Mutating a nanobody against a Paenibacillus FeS cluster biogenesis protein

The target is an FeS cluster biogenesis domain-containing protein from Paenibacillus.

Target sequence: MKINVEPAVAQWYIDEMGLKHGDQLHIFVRLGGCGSVQPGMSLGITKEPSEAPRLKQVSEGIEFYMLEDQLWYLENKSLSLQFNEKEEGVGFYVS

Starting nanobody, numbered sequentially along the chain: QVQLVESGGGLVQTGGSLRLSCAASGRTLENMRIGWFRQAPGKEREFVSSISWDTGRTFYANSVKGRFTISRDNAKNTVYLQMNSLKAEDTAVYYCAAQDGVYGFVRRPEDYDYWGQGTQVTVSS

All structures and binding effects described here are computed predictions, not experimental measurements.

The first mutant, R33L/F59N/Y103D, ranks far worse than the parent sequence, meaning the best design so far. In the parent, the binder's Arg33 forms a salt bridge with target Glu16, Phe59 rests against target Trp12, Glu16 and Glu88, and Tyr103 hydrogen bonds to target Arg30. The mutant cannot be placed reliably on the target. Losing a charge pair and two aromatic rings is a plausible cause, but the effects cannot be separated.

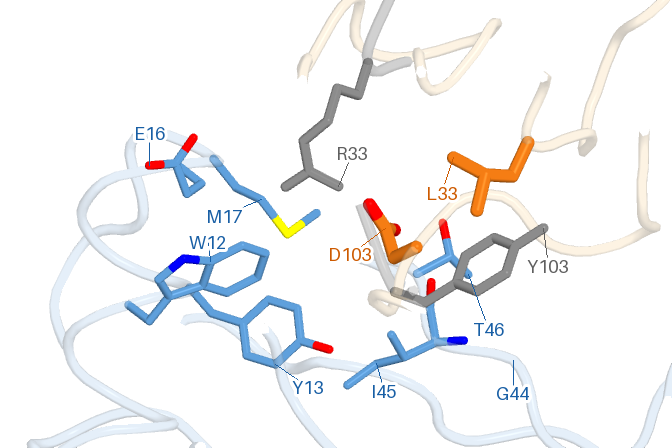
Y103D and R33L near target Trp12, Glu16, Met17 and Ile45, with old side chains gray, new ones orange and target residues blue. Dashes in these pictures mark polar contacts in a single prediction; only those that persist from model to model count as bonds in the text.

T55P/R57L/G104L comes out far behind in the prediction, also without a trustworthy binding mode. In the parent's CDR2, Thr55 touches target Glu16 and Met17, while Arg57 lies against target Trp12 and pairs with Glu16. Gly104, in CDR3, only grazes the target. Proline restricts the backbone, Leu57 has no charge and Leu104 adds bulk, and any of these could be responsible.

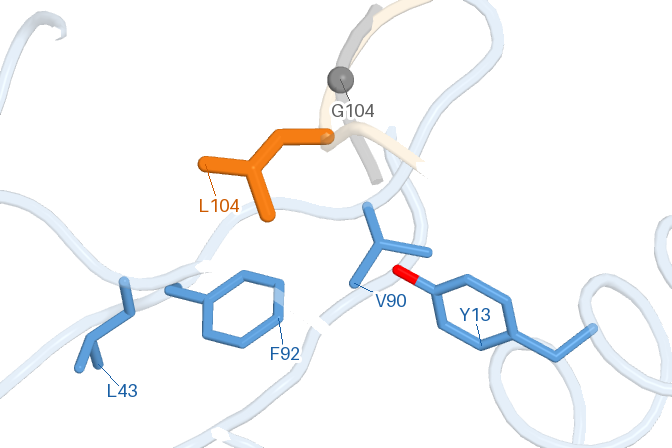
G104L with target Tyr13, Leu43, Val90 and Phe92.

V102Y, in CDR3, is predicted to improve binding. Val102 touches target Met17. Tyr102 keeps that contact, and its backbone gains a hydrogen bond to target Tyr13. The larger ring may seat the loop better against this helix. The mutant becomes the parent sequence.

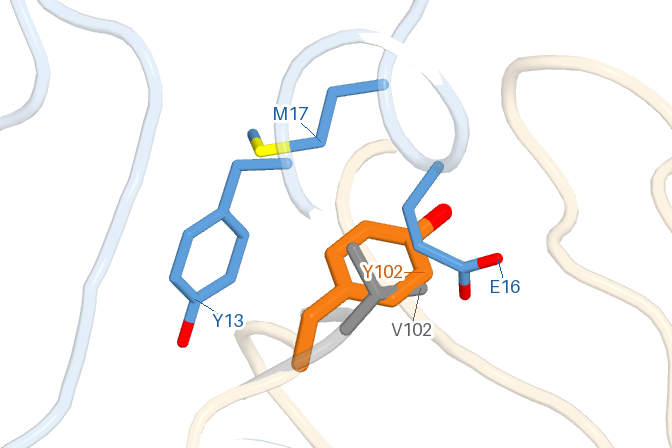
V102Y with target Tyr13, Glu16 and Met17.

N31S, in CDR1, leaves the ranking about level. Asn31 only brushes target Met17, Thr46 and Lys47, and serine brushes Met17 alone, so there seems little to lose. The parent keeps asparagine.

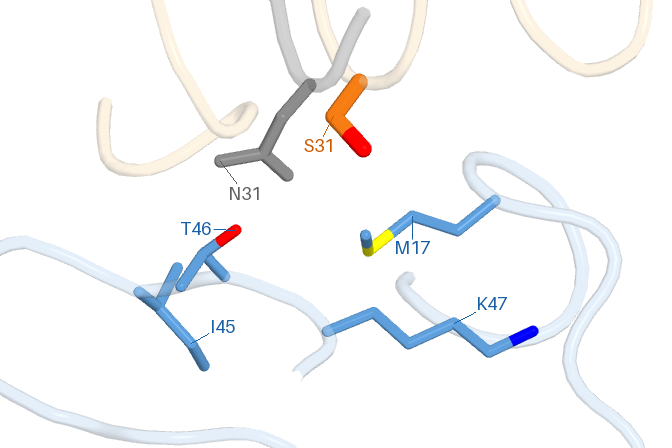
N31S with target Met17, Ile45, Thr46 and Lys47.

S52R/D54N/Q99E comes out ahead in the prediction and is carried forward. Ser52 hydrogen bonds to target Glu16, whereas Arg52 forms a salt bridge with it. Asp54 touches target Met17, its replacement only skims Glu16, and position 99 has no lasting contact in either form. Nearby, the binder's Arg57 gains a salt bridge to target Asp15, although its Tyr103 loses the hydrogen bond to Arg30. A more positive CDR2 probably suits this acidic helix, but this mutant alone cannot assign the credit.

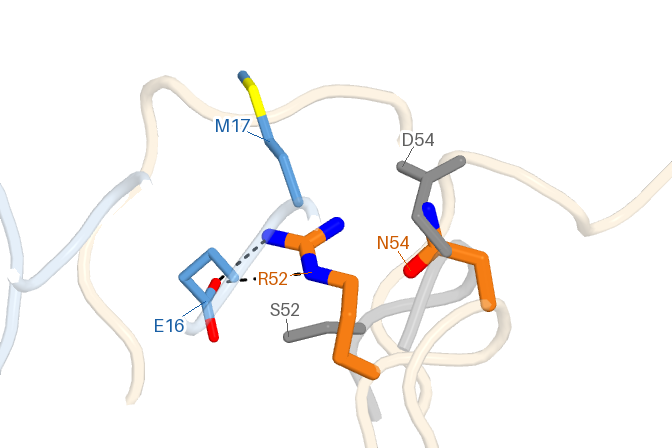
S52R and D54N with target Glu16 and Met17.

Y103M is a better predicted binder and becomes the parent sequence. Tyr103, in CDR3, now lies against target Arg30 and Gly44, while methionine reaches Leu43, Gly44, Ile45 and Phe92. A side chain without the rigid ring may settle more easily onto these largely nonpolar strand residues.

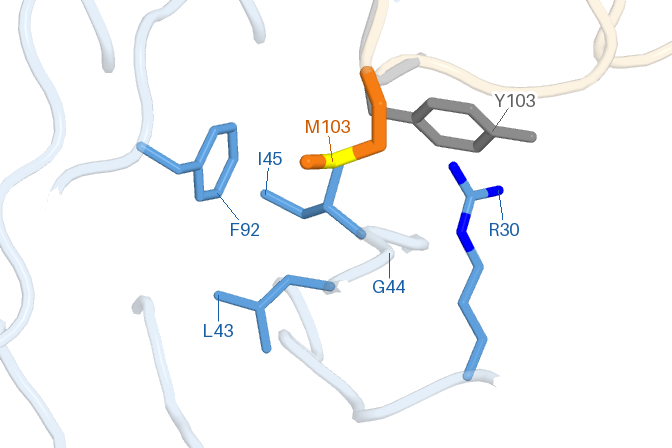
Y103M with target Arg30, Leu43, Gly44, Ile45 and Phe92.

F105Y is predicted to be harmless, with no clear gain, and is not kept. Phe105, in CDR3, covers target Asn84, Glu87, Gly89 and Val90. Tyrosine does the same, also touches Glu88 and hydrogen bonds to the backbone of Gly91. An added hydrogen bond need not help, perhaps because its partners must give up water to form it.

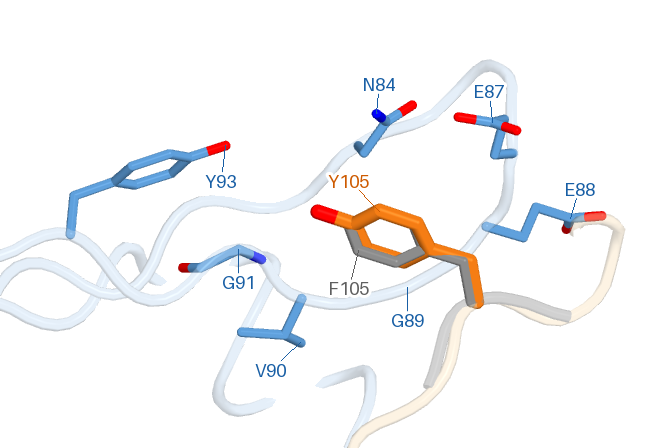
F105Y with target Asn84, Glu87, Gly89, Val90 and Gly91.

With R57Y, predicted binding is severely impaired. Arg57 lies against target Trp12 and forms salt bridges with Asp15 and Glu16. Tyrosine still touches the acids but cannot balance their charge, and it leaves Trp12. The binder's Tyr102 also loses its hold on the helix, so the arginine may help position the wider interface.

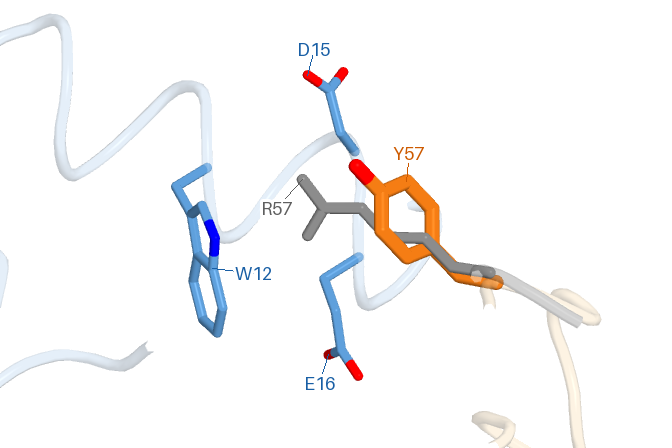
R57Y with target Trp12, Asp15 and Glu16.

Y102K/M103Y/R108Q ranks much worse. Lys102 gives up tyrosine's helix contacts and sits near target Arg30, another positive charge. Tyr103 moves from methionine's strand site to target Glu16 and Met17. Gln108, also in CDR3, hardly reaches target Glu87, with which Arg108 forms a salt bridge. The binding mode shifts, and all three mutations may contribute.

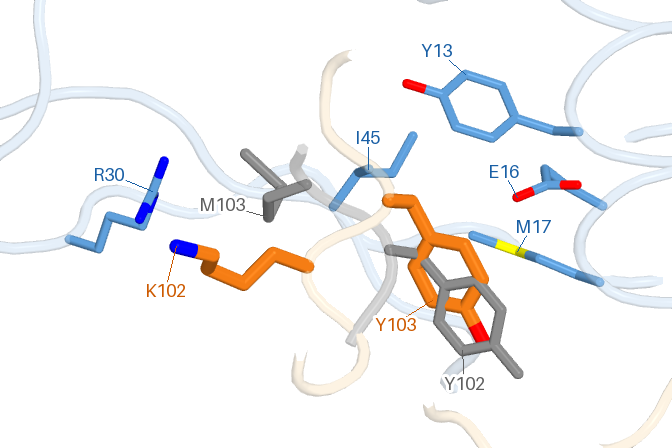
M103Y and Y102K with target Tyr13, Glu16, Met17 and Arg30, the old binder overlaid on the new pose.

R52T is predicted to be very harmful. Threonine replaces the salt bridge to target Glu16 with a hydrogen bond, much like the original serine, and the binder's Arg57 loses its pairing with Asp15. This suggests that a long, positive side chain matters here, and that S52R contributed to the earlier gain.

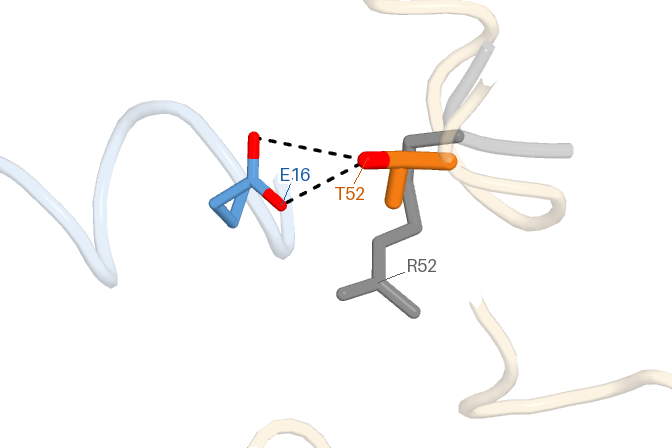
R52T with target Glu16.

F105E is a far poorer predicted binder. Glutamate hydrogen bonds to target Asn84, but it loses phenylalanine's contact with Val90 and brings a negative charge close to Glu87. The salt bridge from the binder's Arg108 to Glu87 disappears too. Repulsion and reduced nonpolar contact probably outweigh the new bond.

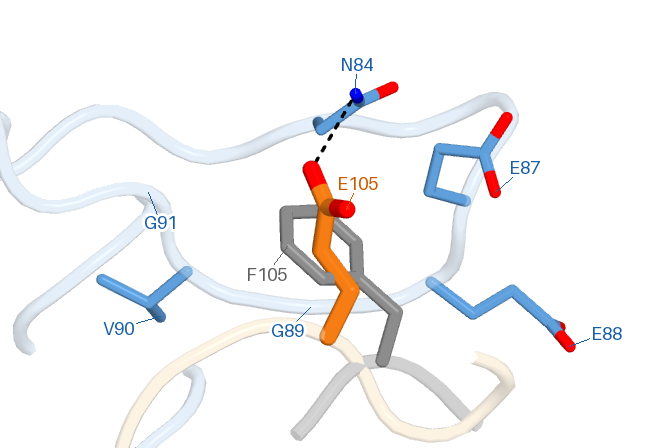
F105E with target Asn84, Glu87, Gly89 and Val90.

N54G makes little difference to the prediction, and the parent stays as it is. Asn54 is only in marginal contact with target Glu16, and glycine has no persistent partner. This CDR2 side chain appears dispensable.

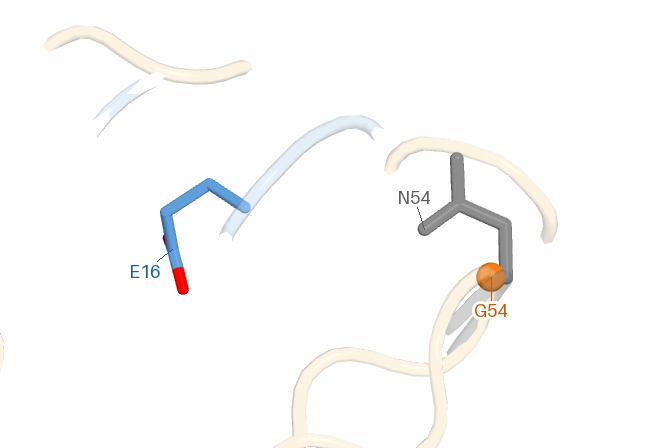
N54G with target Glu16.

R57Y/F105K/R107N falls far behind in the ranking. Tyr57 again lacks the salt bridges to target Asp15 and Glu16. Lys105 pairs with target Glu87 but abandons the ring's other contacts. Asn107, in CDR3, still touches Glu87 but loses Arg107's backbone hydrogen bond to it and the salt bridge to Glu88. Since R57Y alone causes a large drop, the other two mutations cannot be judged individually.

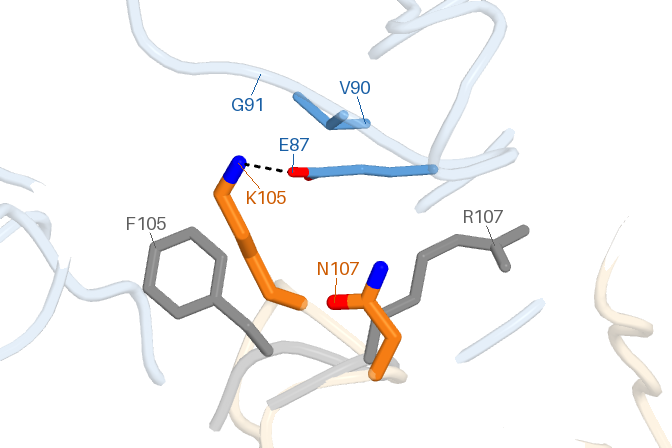
F105K and R107N with target Glu87, Val90 and Gly91, the old binder overlaid on the new pose.

M103R ranks about the same as the parent and is not adopted. Arginine keeps methionine's contact with target Phe92 and hydrogen bonds to the backbone of Leu43, but it lies against the positive Arg30. Its long carbon chain and new bond may offset the repulsion.

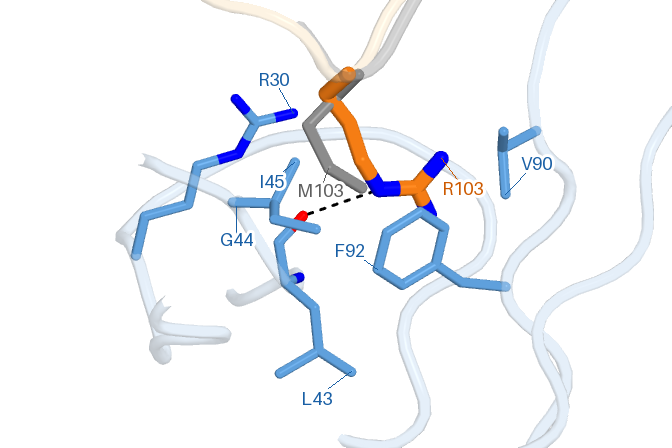
M103R with target Arg30, Leu43 and Phe92.

Y102H is predicted to impair binding greatly. Tyr102 touches target Glu16 and Met17 and bonds through its backbone to Tyr13, whereas histidine leaves them for Arg30. The binder also loses the contact of Met103 with target Phe92 and the salt bridge of Arg57 with Asp15. Like lysine, histidine is more polar than tyrosine or valine, which may explain why neither stays beside Met17.

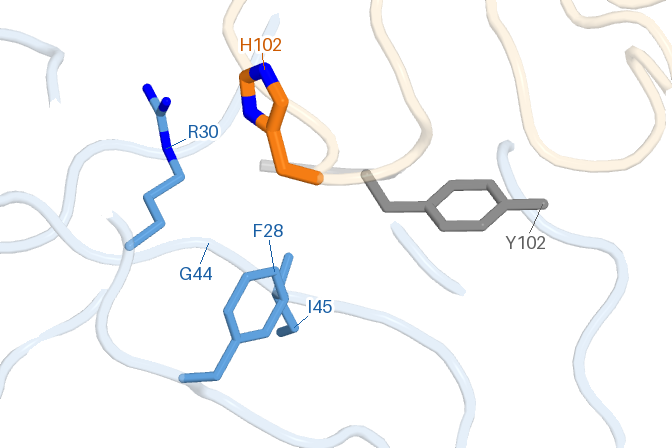
Y102H with target Phe28, Arg30, Gly44 and Ile45, the old binder overlaid on the new pose.

For M103V the prediction is essentially unchanged, and methionine is retained. The shorter valine no longer reaches target Leu43 or Ile45 but still touches Gly44 and Phe92. Methionine, arginine and valine all reach Phe92, unlike the earlier tyrosine, so that contact may matter more than length.

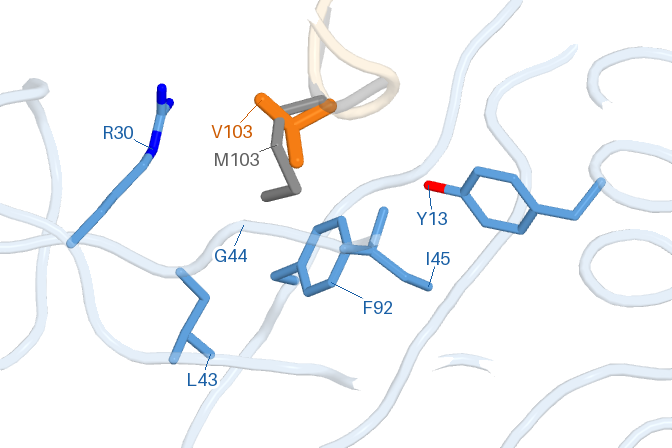
M103V with target Leu43, Gly44, Ile45 and Phe92.

F59Y, in CDR2, ranks worse. Phe59 sits against target Trp12 and Glu88. Tyrosine keeps Glu88 and gains a hydrogen bond to Glu16, but loses Trp12. The binder's arginines already engage Glu16, so another polar partner may be worth less than the aromatic contact.

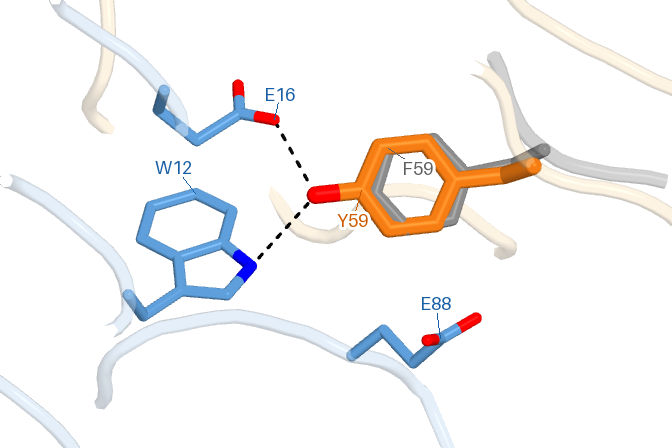
F59Y with target Trp12, Glu16 and Glu88.

R108G comes out far behind, with no dependable predicted placement on the target. Arg108 lies along target Glu87 and forms a salt bridge with it. Glycine can do neither and may also loosen CDR3. The result is consistent with the drop seen in the mutant containing R108Q.

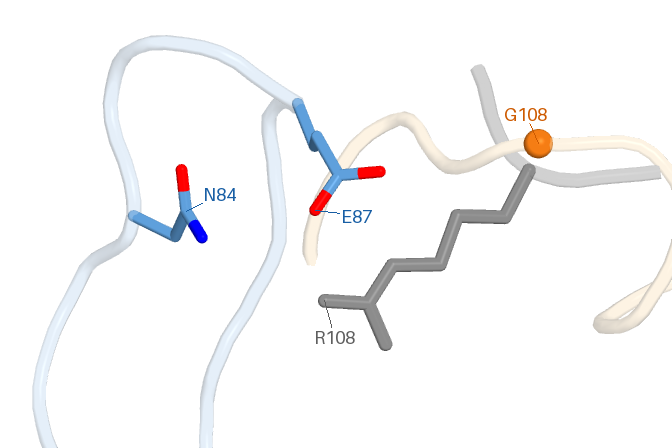
R108G with target Asn84 and Glu87, the mutant overlaid on the earlier design's pose.

F105M is predicted to be harmless but no improvement, so phenylalanine stays. Methionine preserves the contacts with target Asn84, Glu87 and Gly89, though not Val90. A large, uncharged side chain seems to be enough here, with or without a ring.

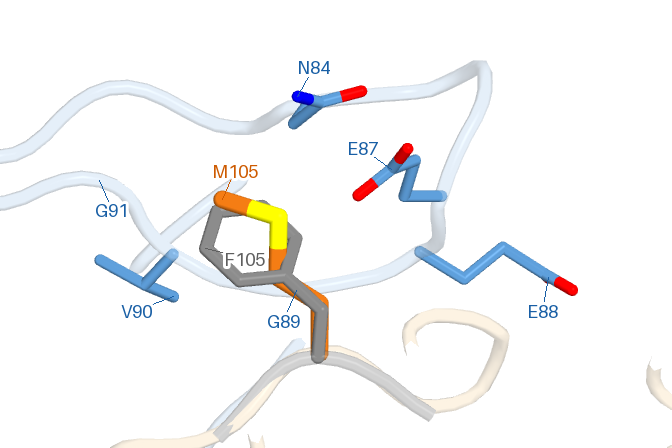
F105M with target Asn84, Glu87, Gly89 and Val90.

The best design overall is S52R/D54N/Q99E/V102Y/Y103M. It ranks far better than the starting nanobody, and its interface is predicted with confidence.

Final sequence: QVQLVESGGGLVQTGGSLRLSCAASGRTLENMRIGWFRQAPGKEREFVSSIRWNTGRTFYANSVKGRFTISRDNAKNTVYLQMNSLKAEDTAVYYCAAEDGYMGFVRRPEDYDYWGQGTQVTVSS

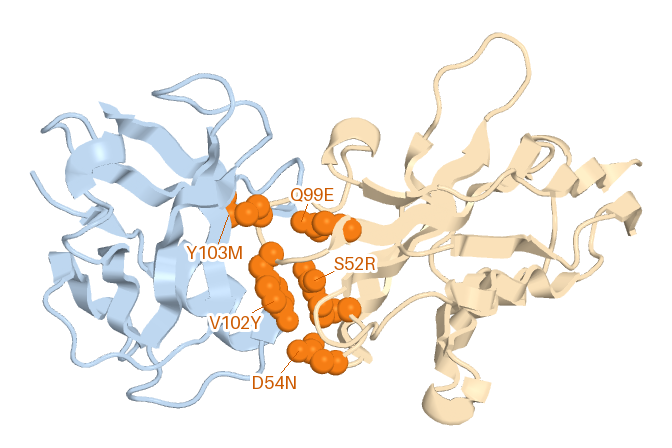
The final complex, with the target pale blue, the binder pale orange and side chains that differ from the start as orange spheres.

Against this target, the predictions favor positive side chains facing two acidic patches. The binder's Arg33, Arg52 and Arg57 gather around target Glu16, with Arg57 also reaching Asp15, while Arg108 and Arg107 pair with target Glu87 and Glu88. Single mutations support the need for arginine at 52, 57 and 108; positions 33 and 107 change only in combinations. Backbone hydrogen bonds from the binder's Val106 and Arg107 also hold CDR3 against the Glu87 and Glu88 patch.

Around these charge pairs, the predictions favor phenylalanine at 59 against target Trp12, tyrosine at 102 against Met17, and a large uncharged residue at 105 over Asn84 and Gly89. Position 103 accepts methionine, valine or arginine, each reaching target Phe92, and positions 31 and 54 tolerate smaller residues. The predictions disfavor removing the interface arginines, placing an acid beside target Glu87, putting histidine at 102, and trading nonpolar contact for a hydrogen bond at 59.